# Fitting a nanobody to a Deinococcus acetyltransferase

A glutamate sits on a helix of this target, an N-acetyltransferase domain-containing protein from Deinococcus, with a nonpolar patch of helix and strand residues beside it. The starting nanobody laid its CDR3 loop across both. Nothing here was made or tested in a lab, so all structures and binding effects are predictions.

Target sequence: MYVGFLASTQGGEVVAGAGLLVLEWGPSRGDPQPYRARVVNIWTHPDWRRQGLAREGVLACLDAARQRGVTRLSLGTTAAAQGLYASLGFRGSATEMTLVL

Starting nanobody: QVQLVESGGGSVQAGGSLRLSCAASGSISRFGAMGWYRQAPGKQRELVAAITSGGSTNYADFVKGRFTISRDNAKNTVYLQMNSLKPEDTAVYYCKAAYGPLSPGGGSFGYWGQGTQVTVSS

Backbone model:
């Protein structure tokens, strides 16, 4: 399930976006609730950067996850954005692997 | 979905006072900040006052001690007490809730109210 969030000005101009992907993960050891979520599609229009919109987009995703009882979230990050996500409580992990087919 | 409803606007003589209220349909503790913007005829919408979930306040320079923002989490309501009103304060006042700080440009993932008119006569 995908939940999209948009940030708009008073005039309705869309200037930022955020997405939450909610996955049916199944129960796991230590976490009986079956859902996990991934924050995706964080973007800010260039003219609106440095106004905290990316941070707010992630906070909107966290709120939506909490309302759904989701306790575990992930995201991918660039080096430039790592400080932002760390300030929101995300911790790095070396265990994710990917494959291109 | 959260709805914000402003009330308390109206007409007042210069030097008078009004108290605006912004009632939310859900818990305001979900938001990092709430506050008020205003838009006068022919002008862009501008930030007036903000209050964070921790209670810190911020005011536009033109407010300079005349307005006070406050919040009541039990009633899910934010207030703007406006004293010493001037004709220049005539505008539509909009409530805003955001998951982060309020920006001068008003861009946000949060919610806007519909606005309440404030008119200050000489």
């Amino acid at each position: 399930m995908y939940v999209g969030f948009l940030a708009s000005t008073q005039g309705g101009e869309v200037v930022a976006g955020a997405g939450l992907l909610v996955l049916e993960w199944g129960p796991s050891r230590g976490d009986p609730q079956p859902y996990r979520a991934r924050v995706v599609n964080i973007w800010t229009h260039p003219d609106w950067r440095r106004q905290g919109l990316a941070r707010e987009g992630v906070l909107a995703c966290l709120d939506a996850a909490r309302q759904r009882g989701v306790t575990r979230l992930s995201l991918g990050t660039t080096a430039a954005a790592q400080g932002l996500y760390a300030s929101l409580g995300f911790r790095g992990s070396a265990t994710e692997m990917t494959l291109v087919l | 979905q959260v709805q914000l409803v402003e009330s308390g606007g109206g007409s007042v003589q210069a030097g008078g006072s009004l108290r605006l209220s912004c009632a939310a349909s859900g818990s305001i503790s979900r938001f990092g900040a709430m506050g008020w913007y205003r838009q006068a005829p022919g002008k862009q919408r501008e930030l007036v006052a903000a209050i964070t979930s921790g209670g810190s306040t911020n005011y536009a320079d033109f407010v300079k001690g005349r307005f006070t923002i406050s919040r009541d989490n039990a009633k899910n309501t934010v207030y703007l007490q406006m004293n010493s009103l001037k004709p220049e304060d005539t505008a539509v006042y909009y409530c805003k809730a955001a998951y982060g700080p309020l920006s001068p440009g008003g861009g946000s993932f949060g919610y806007w109210g519909q606005g309440t008119q404030v008119t200050v006569s000489s």

Numbering runs sequentially along each chain, without an antibody scheme. Each variant was built on the best design so far and compared with it.

## The helix face and the nonpolar patch

The first variant changed the binder's Arg30 to Asn and Tyr99 to His. Arg30, in CDR1, had formed a salt bridge with the target's Asp63, while Tyr99, in CDR3, lay against Glu56, Leu59, Ala60 and Asp63. The pair was predicted to bind far more weakly, with no reliable pose. Losing either the charge or the larger ring could have been responsible.

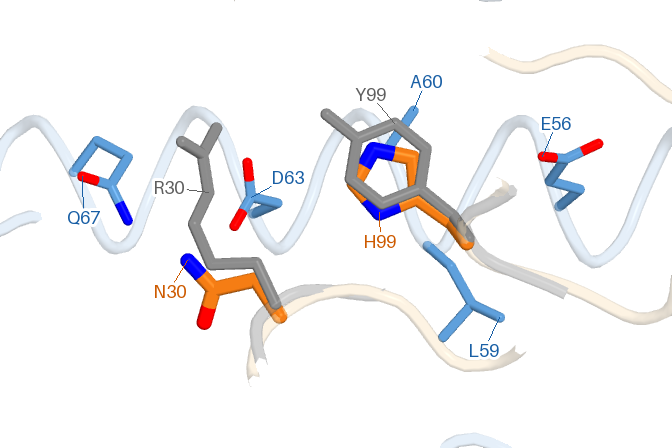
Arg30 to Asn and Tyr99 to His, overlaid on the earlier pose near Glu56, Leu59, Ala60 and Asp63, with old side chains gray, new ones orange and target residues blue. Only one of the repeated predictions is pictured each time, with dashes for its possible hydrogen bonds; the text follows the consensus of the predictions, so the two can differ.

Next came Phe109 to Val. This CDR3 phenylalanine had nestled among the target's Phe5, Leu6, Ala7, Ala16, Gly17, Ala18, Leu53, Glu56 and Gly57, with a backbone hydrogen bond to Glu56. The predicted effect was strongly negative, and the binder's placement became uncertain. Valine was probably too short to reach well into the patch.

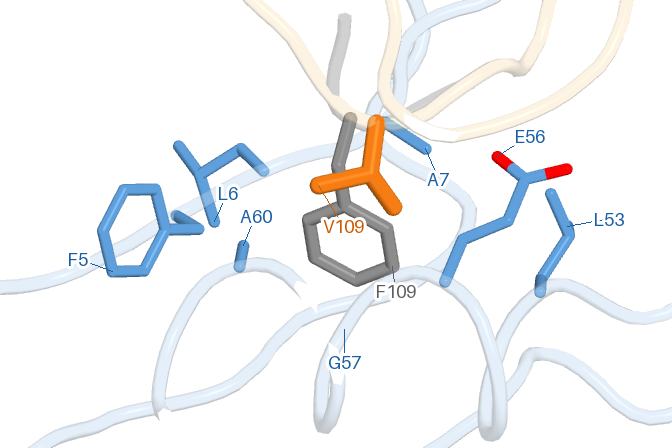
Phe109 to Val, with the target's Phe5, Ala7, Leu53 and Glu56.

The neighboring Gly110 had no lasting contact with the target. Changing Gly110 to Lys gave a variant far inferior by the score and lacking a dependable pose. No lost contact explained this, though the loop may have needed glycine's backbone freedom.

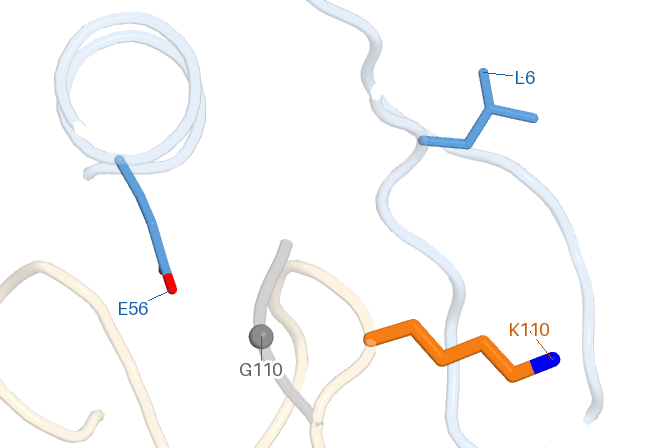
Gly110 to Lys, near the target's Leu6 and Glu56.

Gly110 to Asp put the opposite charge in the same spot. Predicted binding was much weaker, again without a settled pose. Since both charges fared badly, crowding or backbone strain seemed likelier than the sign of the charge.

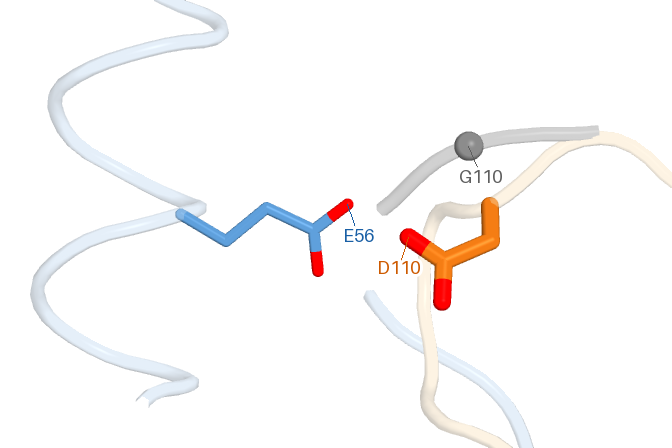
Gly110 to Asp, overlaid on the earlier pose beside the target's Glu56.

Phe109 to Thr replaced the ring in the nonpolar patch with a small polar group. This variant was far inferior by the score and could not be placed reliably. Threonine is as short as valine, and its hydroxyl probably suited these surroundings poorly.

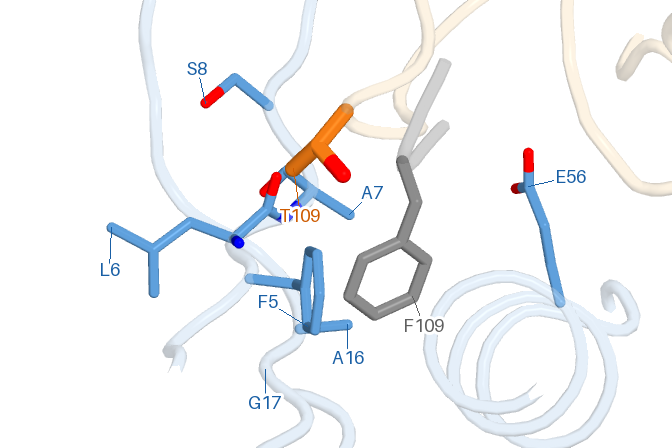
Phe109 to Thr, overlaid on the earlier pose near the target's Phe5, Ala7, Ala16 and Glu56.

Phe109 to Ala left just a methyl group facing the same patch. The binder was predicted to bind much more weakly, with no trustworthy pose, presumably because too little side chain remained to bury.

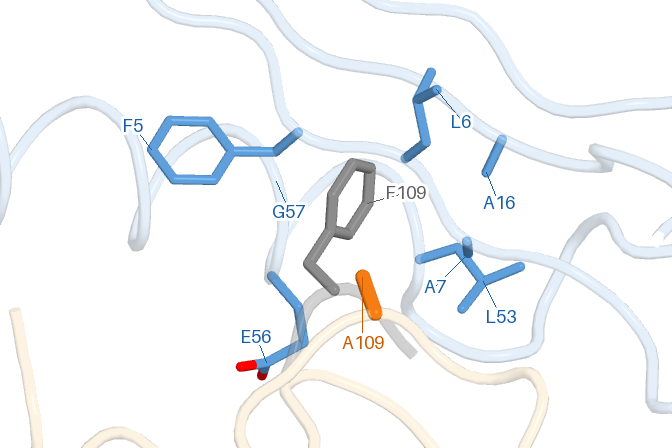
Phe109 to Ala, with the target's Phe5, Ala7, Leu53 and Gly57.

Another variant combined Tyr99 to Gln with Ser108 to Ala. The tyrosine had covered the helix face, while the serine only brushed the target's Leu6, Ala7, Ser8, Leu53 and Glu56. The predicted effect was large and negative, and no clear pose emerged. Losing the ring was a plausible cause, but the two changes could not be separated.

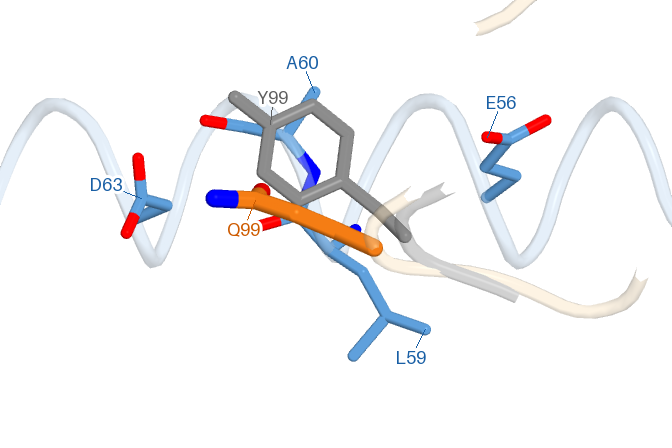
Tyr99 to Gln, overlaid on the earlier pose against the target's Glu56, Leu59, Ala60 and Asp63.

Ser108 to Leu enlarged that lightly touching residue on its own. The result was far inferior by the score, with the binder's position left in doubt. Leucine may not have fitted, or the loop may have relied on serine's hydroxyl.

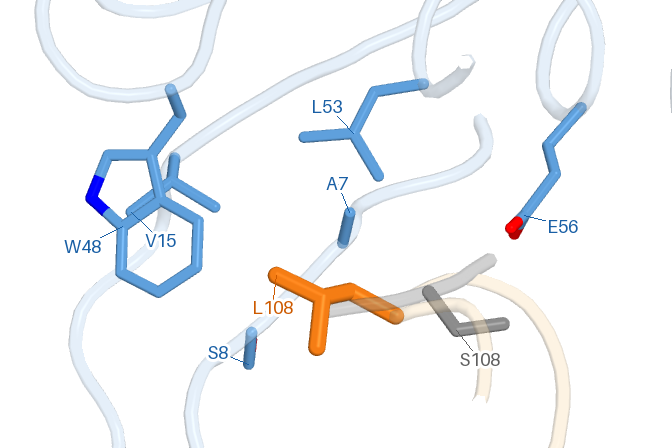
Ser108 to Leu, among the target's Ala7, Ser8, Leu53 and Glu56.

## CDR3 from its base to the Trp48 edge

Ser103 to Gly was paired with Gly105 to Asp. The binder's Ser103 had made no regular contact, and Gly105 had grazed the target's Trp48. The predicted effect was about neutral, so neither change was kept. Gly103 stayed clear of the target, while Asp105 leaned on Trp48 and formed a backbone hydrogen bond with Gln10. Burying part of a charged group may have offset those gains.

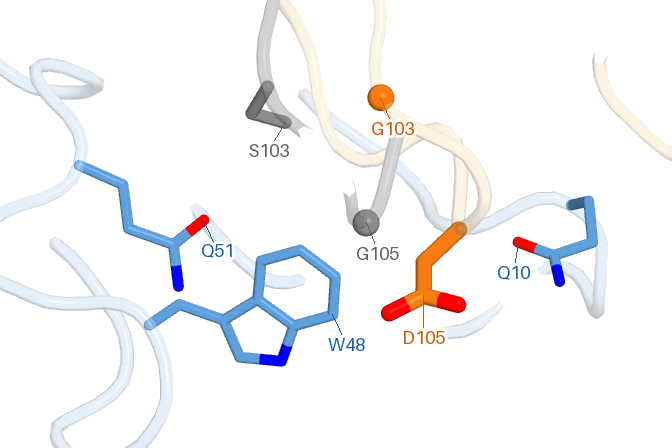
Ser103 to Gly and Gly105 to Asp, near the target's Gln10, Trp48 and Gln51.

At the base of CDR3, Ala98 to Val altered a residue that had only skimmed the target's Glu56. The variant was predicted to bind far more weakly and had no convincing pose. So slight a contact could not explain the loss, but a branched side chain may have distorted the loop.

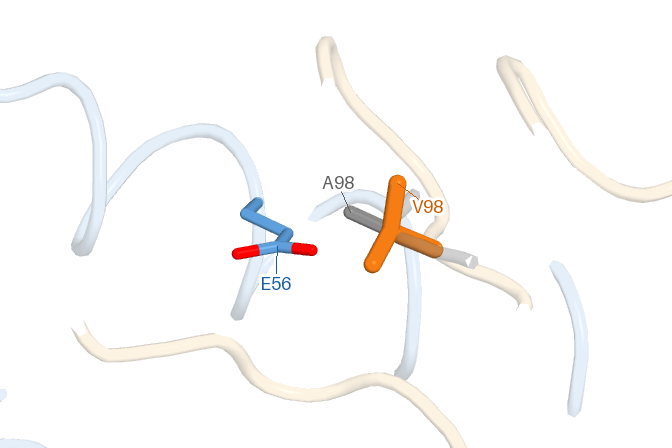
Ala98 to Val, beside the target's Glu56.

Gly107 to Pro added a ring where the binder had lightly touched the target's Ser8, Thr9, Trp48 and Leu53. This variant was predicted to bind more tightly and became the best design so far. Proline pressed against all four, plus Ala7 and Val15, although the binder's framework Arg45 lost contact with Gln10. The ring probably filled a nonpolar hollow while stiffening the loop.

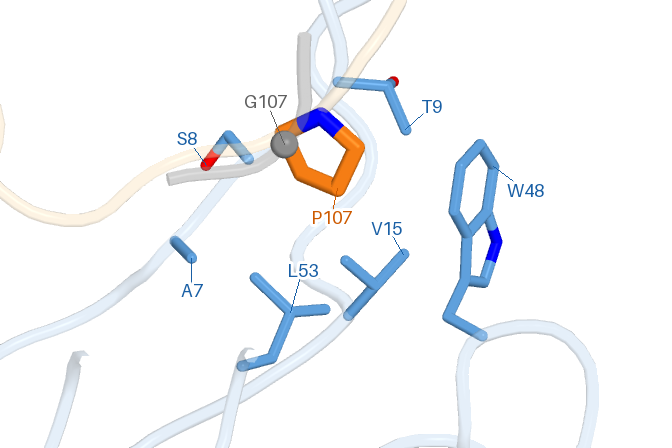
Gly107 to Pro, among the target's Ala7, Ser8, Thr9, Val15, Trp48 and Leu53.

With Pro107 in place, the binder's Gly105 made a backbone hydrogen bond to the target's Gln10. Changing Gly105 to Pro left predicted binding about the same, and glycine stayed. Pro105 merely grazed Gln10, and Pro107 lost its contact with Ser8. Any benefit from stiffness may have been cancelled by these losses.

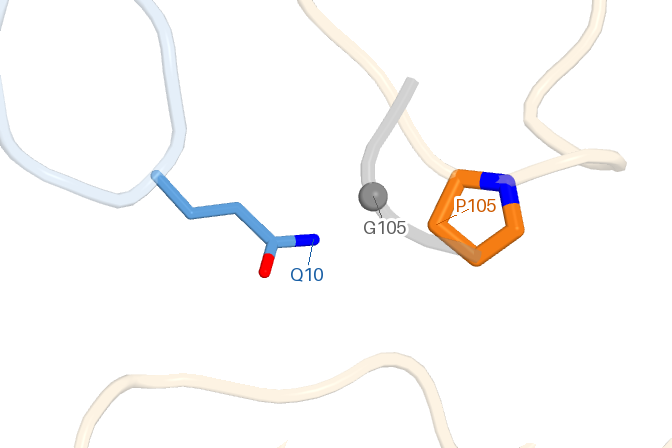
Gly105 to Pro near the target's Gln10, with the old binder overlaid on the new pose.

## Around Glu56, Phe5 and Asp63

Gly100 to Met came together with Ser108 to Ala. Both original residues had lightly touched the target's Glu56, and the serine also brushed the strand and Leu53. The predicted effect was strongly negative, leaving no credible pose. Methionine may have crowded the loop, or the serine may have been missed, but Ser108 to Ala was never tried alone.

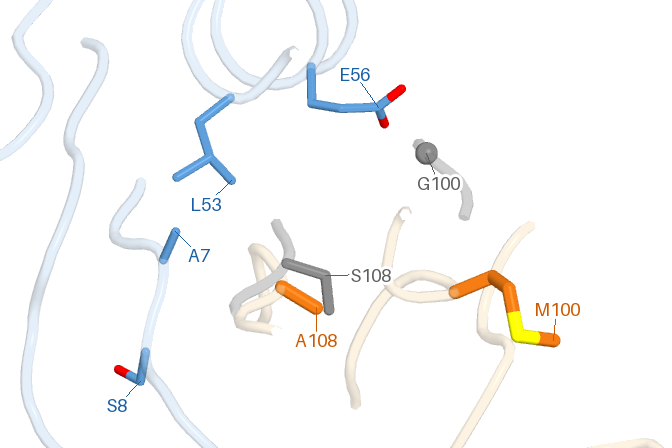
Gly100 to Met and Ser108 to Ala, with the target's Ala7, Ser8, Leu53 and Glu56.

Phe109 to Ile revisited the ring lodged between the target's strands and helix. The variant was superior by the score and was carried forward. Isoleucine touched a smaller area, at Phe5, Ala7 and Glu56, and kept the backbone hydrogen bond to Glu56. The binder's Tyr111 now met Phe5 and its framework Gln44 met Gln10, while Pro107 let go of Thr9. One carbon longer than valine, isoleucine perhaps reached far enough while letting its neighbors settle closer. Unlike the smaller replacements, however, it had Pro107 alongside.

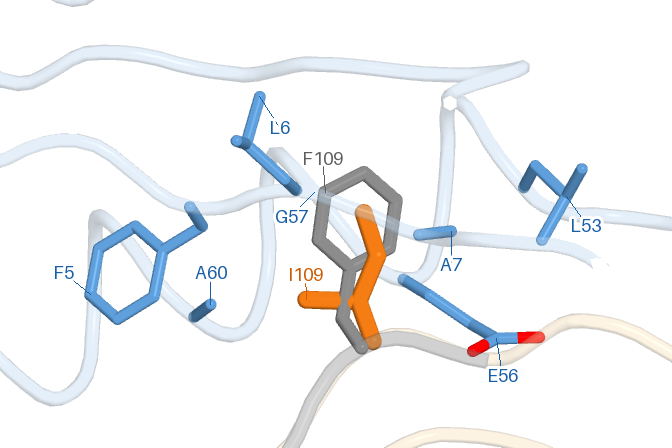
Phe109 to Ile, with the target's Phe5, Ala7, Leu53, Glu56 and Gly57.

Gly32 to Asn, in CDR1, accompanied Tyr99 to Phe. Gly32 had no persistent target contact, whereas Tyr99 lay along the helix and by now hydrogen-bonded to the target's Asp63. The pair was predicted to bind more tightly, and both changes were kept. Asn32 remained off the interface, and Phe99 retained the packing on Glu56, Leu59, Ala60 and Asp63. The binder's Tyr111 took over the hydrogen bond to Asp63, and Ile109 reached Gly57. This suggested that position 99 could spare its hydroxyl, though neither change could be credited alone.

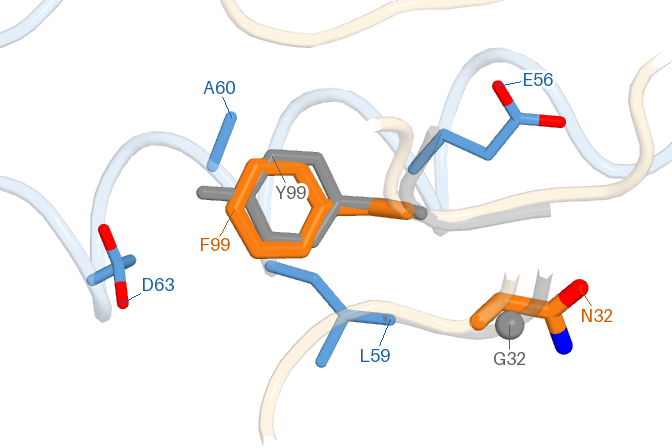
Gly32 to Asn and Tyr99 to Phe, with the target's Glu56, Leu59, Ala60 and Asp63.

Tyr111 to Val shortened a CDR3 residue that rested on the target's Phe5 and Asp63 and hydrogen-bonded to the latter. The predicted effect was large and negative, so tyrosine stayed. Valine made no sustained contact, probably because it could neither span the gap nor donate a side-chain hydrogen bond.

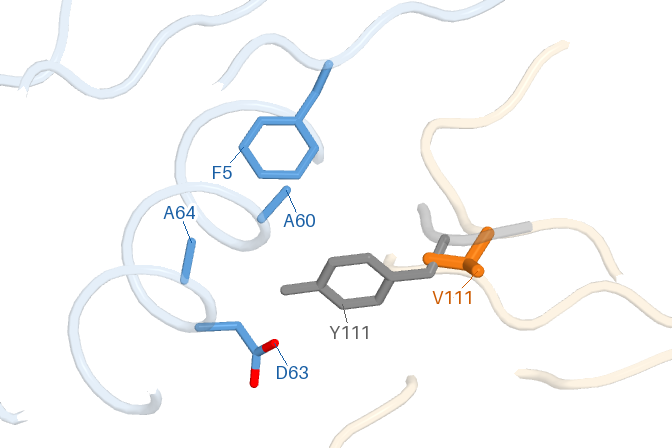
Tyr111 to Val, near the target's Phe5, Ala60, Asp63 and Ala64.

## What the target wants

The best design overall carried Gly32 to Asn, Tyr99 to Phe, Gly107 to Pro and Phe109 to Ile. It was far superior to the start by the score, and its interface was predicted with confidence.

Final nanobody: QVQLVESGGGSVQAGGSLRLSCAASGSISRFNAMGWYRQAPGKQRELVAAITSGGSTNYADFVKGRFTISRDNAKNTVYLQMNSLKPEDTAVYYCKAAFGPLSPGGPSIGYWGQGTQVTVSS

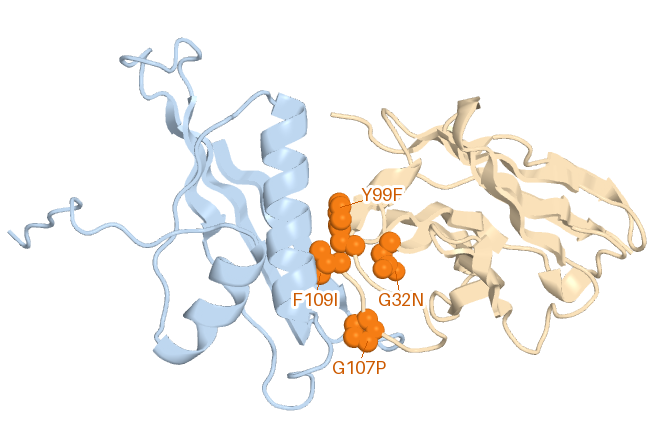
The final complex, with the target pale blue, the binder pale orange and the side chains that differ from the start as orange spheres.

The predictions favored a largely nonpolar CDR3 surface. That meant a six-membered aromatic ring at binder position 99 along the target's helix, and proline at 107 against Ala7, Val15 and Trp48. Position 109 called for a sizeable hydrophobic residue, best of all isoleucine, with its backbone bonded to Glu56. Tyrosine at 111 linked the target's Phe5 and Asp63. The binder's Arg30 supplied a salt bridge to Asp63, though its value was never isolated, and Gln44 rested on Gln10.

The predictions argued against small side chains at 109, valine at 111, and added bulk at the binder's Ala98, Ser108 and Gly110, with Gly100 also suspect. Positions 103 and 105 tolerated the changes tried but offered no predicted gain.